# Nanobody variants against ArsD

The target is the arsenical resistance operon trans-acting repressor ArsD from Escherichia coli.

Target sequence: MKMLTVFDPAMCCSTGVCGSDVDQVLVNFSADVQWLKGRGVQIERYNLAHEPMSFVENEKAKAFLEASGAEGLPLLLLDGETVMAGRYPKRAELARWFGIPLEKVGLASTSCCGGKTSCC

Starting nanobody, numbered sequentially along the chain: EVQLVESGGGLVQAGGSLRLSCAASGFISIILLDGWYRQAPGKQRVVVASIFSDGRKNYPDSVKGRFTISRDNAKNTVYLQMNSLKPEDTAVYYCAKLYKPGGTLLLHWGQGTQVTVSS

Modelled complex:
Amino acid sequence: MKMLTVFDPAMCCSTGVCGSDVDQVLVNFSADVQWLKGRGVQIERYNLAHEPMSFVENEKAKAFLEASGAEGLPLLLLDGETVMAGRYPKRAELARWFGIPLEKVGLASTSCCGGKTSCC
Amino acid sequence: EVQLVESGGGLVQAGGSLRLSCAASGFISIILLDGWYRQAPGKQRVVVASIFSDGRKNYPDSVKGRFTISRDNAKNTVYLQMNSLKPEDTAVYYCAKLYKPGGTLLLHWGQGTQVTVSS
């Protein structure tokens, strides 16, 4: 089973809600993480404020912060290899990474062009 | 090389206040995060306050409204004001600095200061 490791940016609170700013993307991603964990997927998340040591001890995260700074987060590793930086994946992207059938993620079509490139 | 020294710990009665200081000496360049962490006997070290390069502050729910982190750049000192202290706040408190001297990411910890809150 592949393992997803997520290096989150520093967050003002435990849920990603900071004052009047609700990060709907982070809320959605957190729900997608729970969906994956319900399917037995191994997922680890590290918060820069809570676990700064984890960013220094992981060679990919350390190098990423040295090159891009904290503003480049989040950083996502799949089996230790970078698969995404600077944004969170959608549920469909997560499903593809873990080989989960697309009909279970509520997508009736995999693209707006019926599989053709260039229209999205 | 950076050295971090905590001070201001001690014994205080429940409901009381303490102000911790974390004085930094040595060359300090780009700072990503300053934080205060605590470790009770037999437990893991956990964050109680952080302040980021842009000045934003973060607190866990257990101390929110009671603890305040602040930074004085002229003195290279980070503070933790702890109010309405409870016996469960008893721990060794550490400051930490995540920074990039010469482009290399380093995490430095202070030696720790004991805070004991009696009932």

All structures and binding effects here are computed predictions, not measurements.

## CDR1 and the interface rim

The first mutant, I28T in CDR1, probably ranks lower than the starting nanobody, which remains the current lead. Neither isoleucine nor the smaller, more polar threonine keeps a contact with ArsD. Elsewhere, binder F52 and R56 gain contacts with target M11, while binder N58 loses target C12 and binder K100 loses its hydrogen bond to target E66. Any cost appears to be indirect.

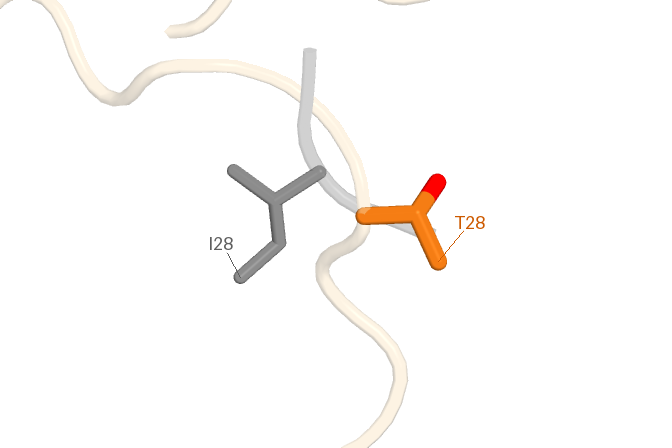
I28T, with the old side chain gray and the new one orange; target residues, blue in close-ups, are too distant to appear here. Here and below, any dashes link polar atoms that lie close in one sampled model; some don't hold up in repeat predictions, and the text doesn't count them.

R56L+G103W+T104E, spanning CDR2 and CDR3, ranks about level with the current lead and is not kept. Binder T104 only grazes target K62 and E66, whereas glutamate lies against K62 and forms a salt bridge with it. Binder position 56 stays out of steady contact, position 103 still just brushes target E66, and binder L105 loses target V56. An exposed salt bridge may be worth little in competition with water, or the replacements may offset one another.

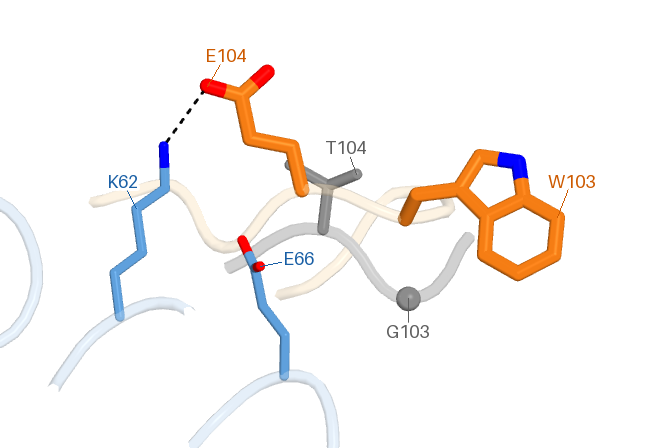
T104E and G103W beside target K62 and E66.

## CDR3 against the target helices

L105W, in CDR3, ranks far worse than the current lead. The leucine nestles among target V56, K62, L65 and E66, all in helices, while its backbone hydrogen-bonds to E66. With tryptophan, the nanobody cannot be placed reliably on ArsD. The large, rigid ring may not fit the space that leucine fills.

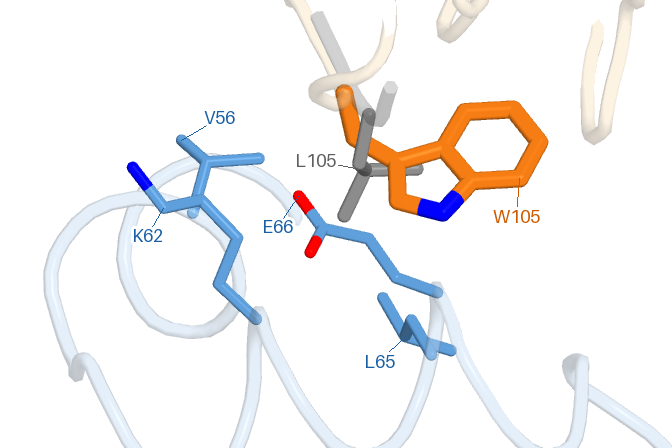
L105W with target V56, K62, L65 and E66.

A smaller replacement at the same site, L105T, is predicted to be very harmful, and the modelled complex is again uncertain. Threonine is shorter than leucine and carries a hydroxyl. It probably cannot cover the nonpolar surface offered by target V56, L65 and the carbon stretches of K62 and E66, so excess bulk is unlikely to be the only concern here.

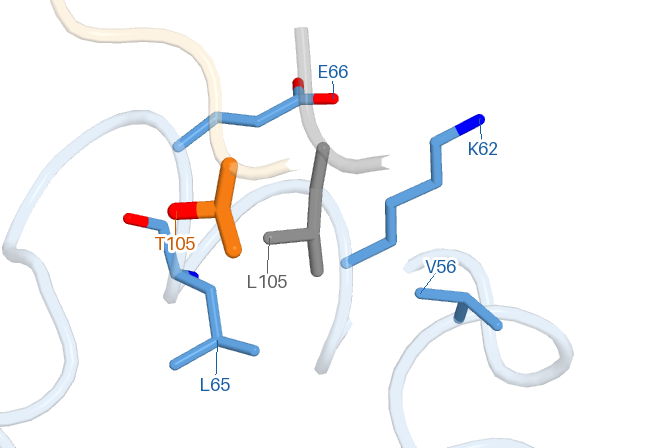
L105T with target V56, K62, L65 and E66.

L105Q also ranks far lower, so the current lead keeps its leucine. No dependable binding arrangement emerges from which to read new contacts. Glutamine has enough reach but ends in a polar amide, which suggests that this patch needs hydrophobic character as well as a suitable size.

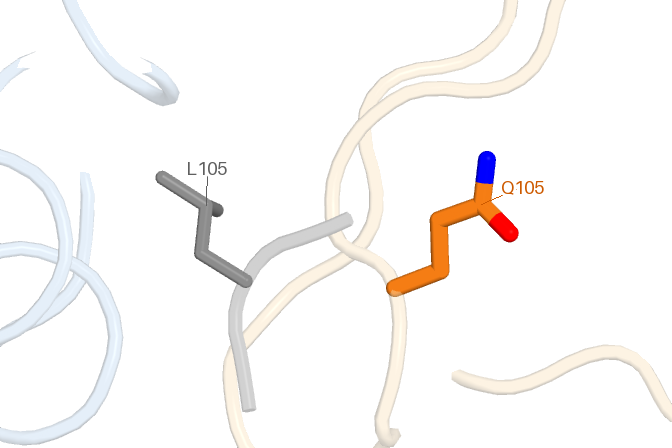
L105Q, with the old binder overlaid on the new pose and no target residue near enough to draw.

## CDR1 and CDR2 against the target loops

L32I, in CDR1, ranks higher and becomes the current lead. Leucine only skims target A70, and isoleucine lightly touches both A70 and L48. Binder framework residue V47 also gains packing against target A49. Moving the side-chain branch closer to the backbone may help seat the nanobody against this target loop, though such light contacts explain the gain only in part.

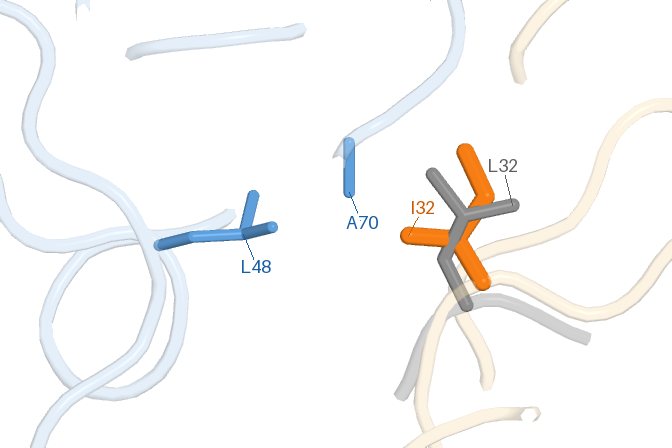
L32I near target L48 and A70.

F52W+K100R+G103Y, across CDR2 and CDR3, ranks far worse and is dropped. Tryptophan keeps the phenylalanine's contact with target A10 and adds P9. Arginine keeps the lysine's hydrogen bond to the backbone of target E66 and adds one to L65, while tyrosine, like glycine, hardly reaches E66. Binder R56 even gains a salt bridge to target E71. These added contacts do not explain the fall, and no single replacement can be blamed.

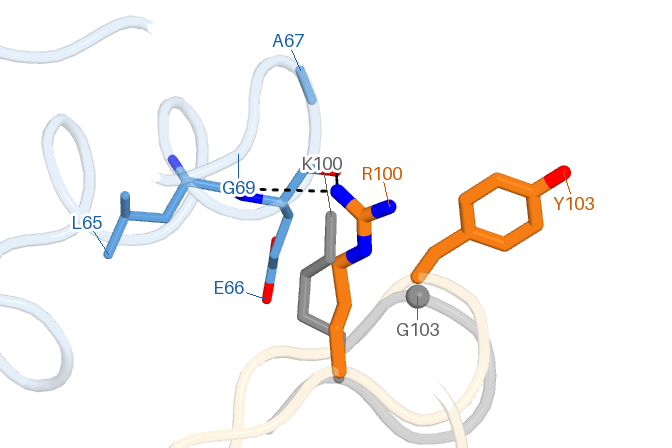
K100R and G103Y with target L65, E66, A67 and G69.

With N58I in CDR2, the nanobody ranks slightly better, and this mutant takes over as the current lead. Asparagine rests against target M11 and C12, and isoleucine keeps both while reaching A10. A hydrocarbon side chain plausibly suits this largely nonpolar stretch of loop, although the advantage is small.

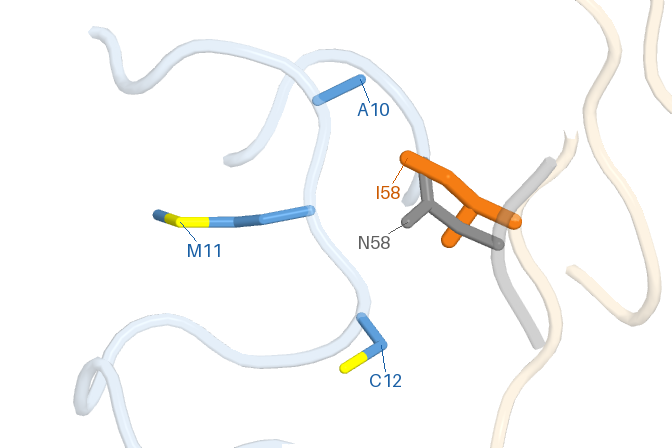
N58I beside target A10, M11 and C12.

L33I+S50F+G103H, one replacement in each CDR, is predicted to be very harmful and is not carried forward. In the current lead, binder L33 sits against target L48, while binder S50 and G103 make only glancing contact with target A49 and E66, respectively. The mutant has no trustworthy placement on ArsD. Phenylalanine could crowd the target loop, or isoleucine could disturb the fit against it, but the three effects cannot be separated.

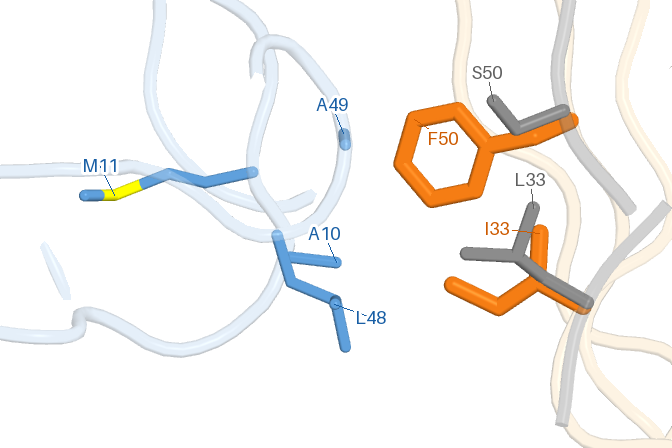
S50F and L33I with target A10, M11, L48 and A49.

## CDR3 around target K62 and E66

L105R ranks far below the current lead. Leucine's packing against the target helices gives way to a complex too uncertain to interpret. Arginine could in principle pair with target E66, but its long, charged side chain seems a poor substitute for a compact hydrophobic one.

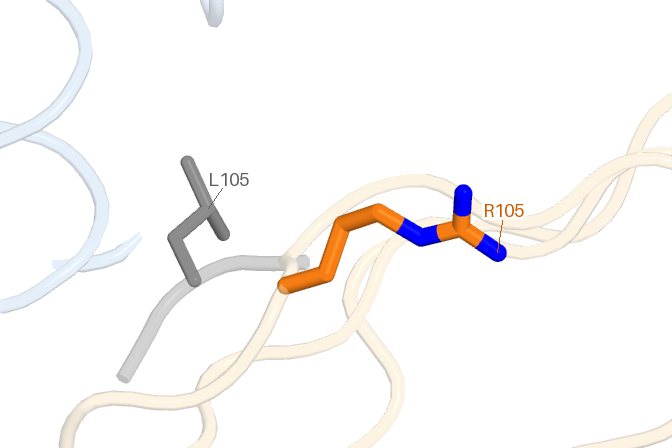
L105R, with the old binder superimposed on the new pose and no target residue within drawing distance.

The opposite charge, L105E, ranks far worse too, and leucine stays. Glutamate holds no lasting contact with ArsD, even with target K62. Its binder neighbors T104 and L106 pick up target K62 and V56, respectively, but binder L33, I58 and K100 each lose an interaction. The spread of these losses suggests that L105 helps position the whole nanobody.

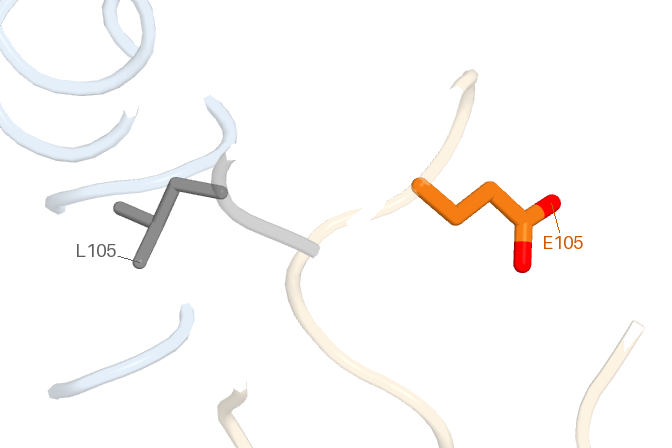
L105E, with the old binder overlaid on the new pose and no target residue close enough to show.

K100H, also in CDR3, is predicted to be harmless but no real help, so the current lead keeps lysine. Histidine still lies against target E66 but gives up the hydrogen bonds to the backbone of L65 and E66. In the binder framework, D61 gains a hydrogen bond to target G19, K64 gains a salt bridge to target D21, and Y37 loses target P52. Either the lysine's bonds matter little or the new ones compensate.

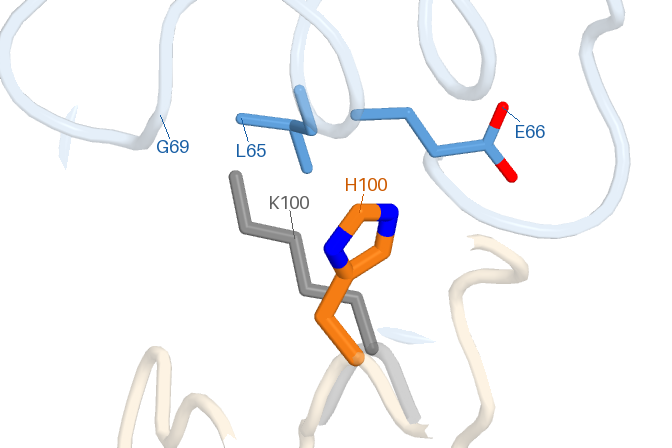
K100H with target L65, E66 and G69.

## CDR2 and its neighboring loops

I30R+F52E+I58N, in CDR1 and CDR2, ranks far higher and becomes the current lead. Binder position 30 has no persistent target contact before or after. Glutamate at 52 lies against target A10, as phenylalanine does, and the restored asparagine at 58 keeps target M11 but not A10 or C12. Binder L33 adds target A49.

These contacts do not account for so large a gain. All three replacements exchange a hydrophobic side chain for a polar or charged one, which may suit partly exposed sites, but none can be credited alone.

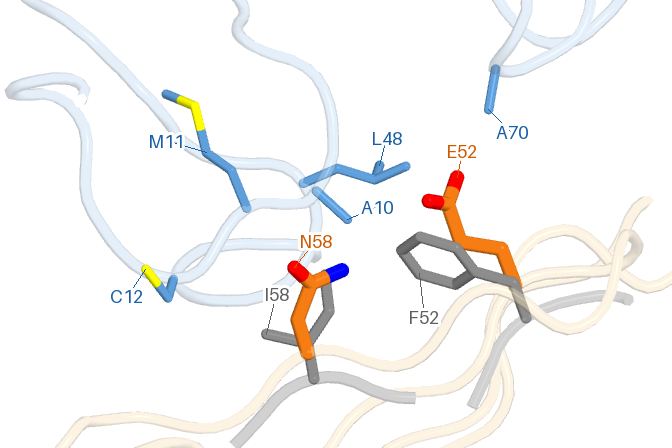
I58N and F52E with target A10, M11, C12, L48 and A70.

R30T+K57T+K100I, spread over the three CDRs, ranks about the same as the current lead and is not adopted. Binder positions 30 and 57 make no steady target contact in either form. Isoleucine at 100 stays against target E66 but cannot make the lysine's hydrogen bonds, while binder N58 gains hydrogen bonds to the backbone of target A10 and C12. As with K100H, the lysine's bonds appear dispensable, at least when others form elsewhere.

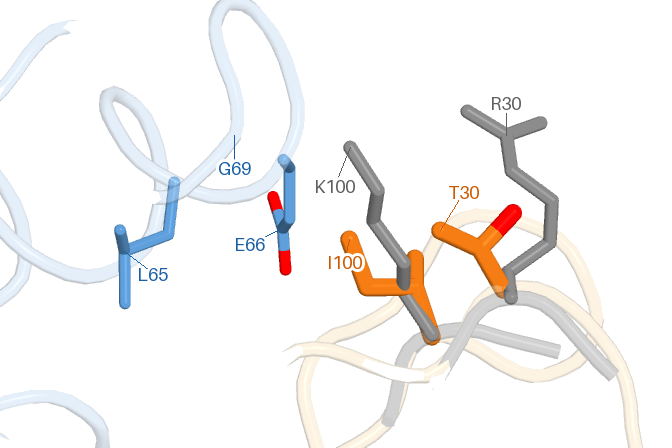
K100I and R30T, with target L65, E66 and G69.

## The whole interface

The best design overall carries I30R+L32I+F52E, with position 58 back at its starting asparagine. It ranks far better than the starting nanobody, and its interface is predicted with confidence.

Final sequence: EVQLVESGGGLVQAGGSLRLSCAASGFISRIILDGWYRQAPGKQRVVVASIESDGRKNYPDSVKGRFTISRDNAKNTVYLQMNSLKPEDTAVYYCAKLYKPGGTLLLHWGQGTQVTVSS

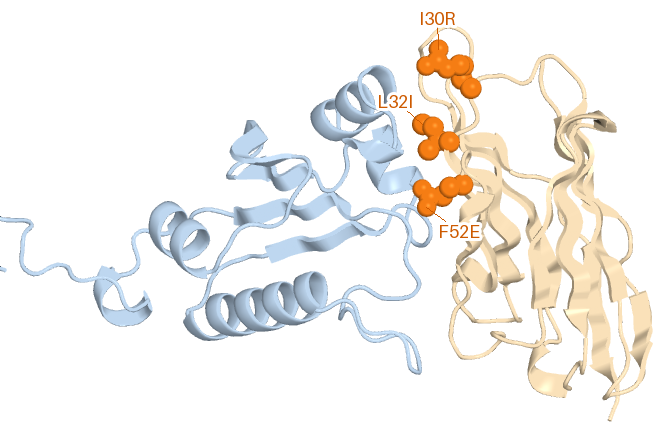
The final complex, with ArsD pale blue, the nanobody pale orange and the side chains that differ from the start as orange spheres.

Above all, the predictions favor leucine at binder position 105, against target V56, K62, L65 and E66. A medium-sized aliphatic side chain seems to be needed, since the aromatic, polar and charged alternatives tried all rank far worse. Binder position 100 is more tolerant, with lysine, histidine and isoleucine each lying against target E66 in designs that hold their rank.

A second patch, target L48 to M53, is covered by binder L33, V47, L98 and L107, together with Y37, which hydrogen-bonds to the backbone of target A49. The modelled contacts favor keeping these side chains largely hydrophobic, though none is varied alone. At the edge of this patch, binder position 32 ranks better with isoleucine than with leucine.

Toward target A10 and M11, the predictions accept polar residues, with E52 and N58 in the best binder, although isoleucine at 58 is slightly favored in an earlier background. Binder framework residues D61 and K64 extend the interface with a hydrogen bond to the backbone of target G19 and a salt bridge to target D21.

Besides the replacements of L105, the predictions most disfavor the bulkier combinations F52W+K100R+G103Y and L33I+S50F+G103H. Extra contacts alone are a poor reason to keep a mutant against this target.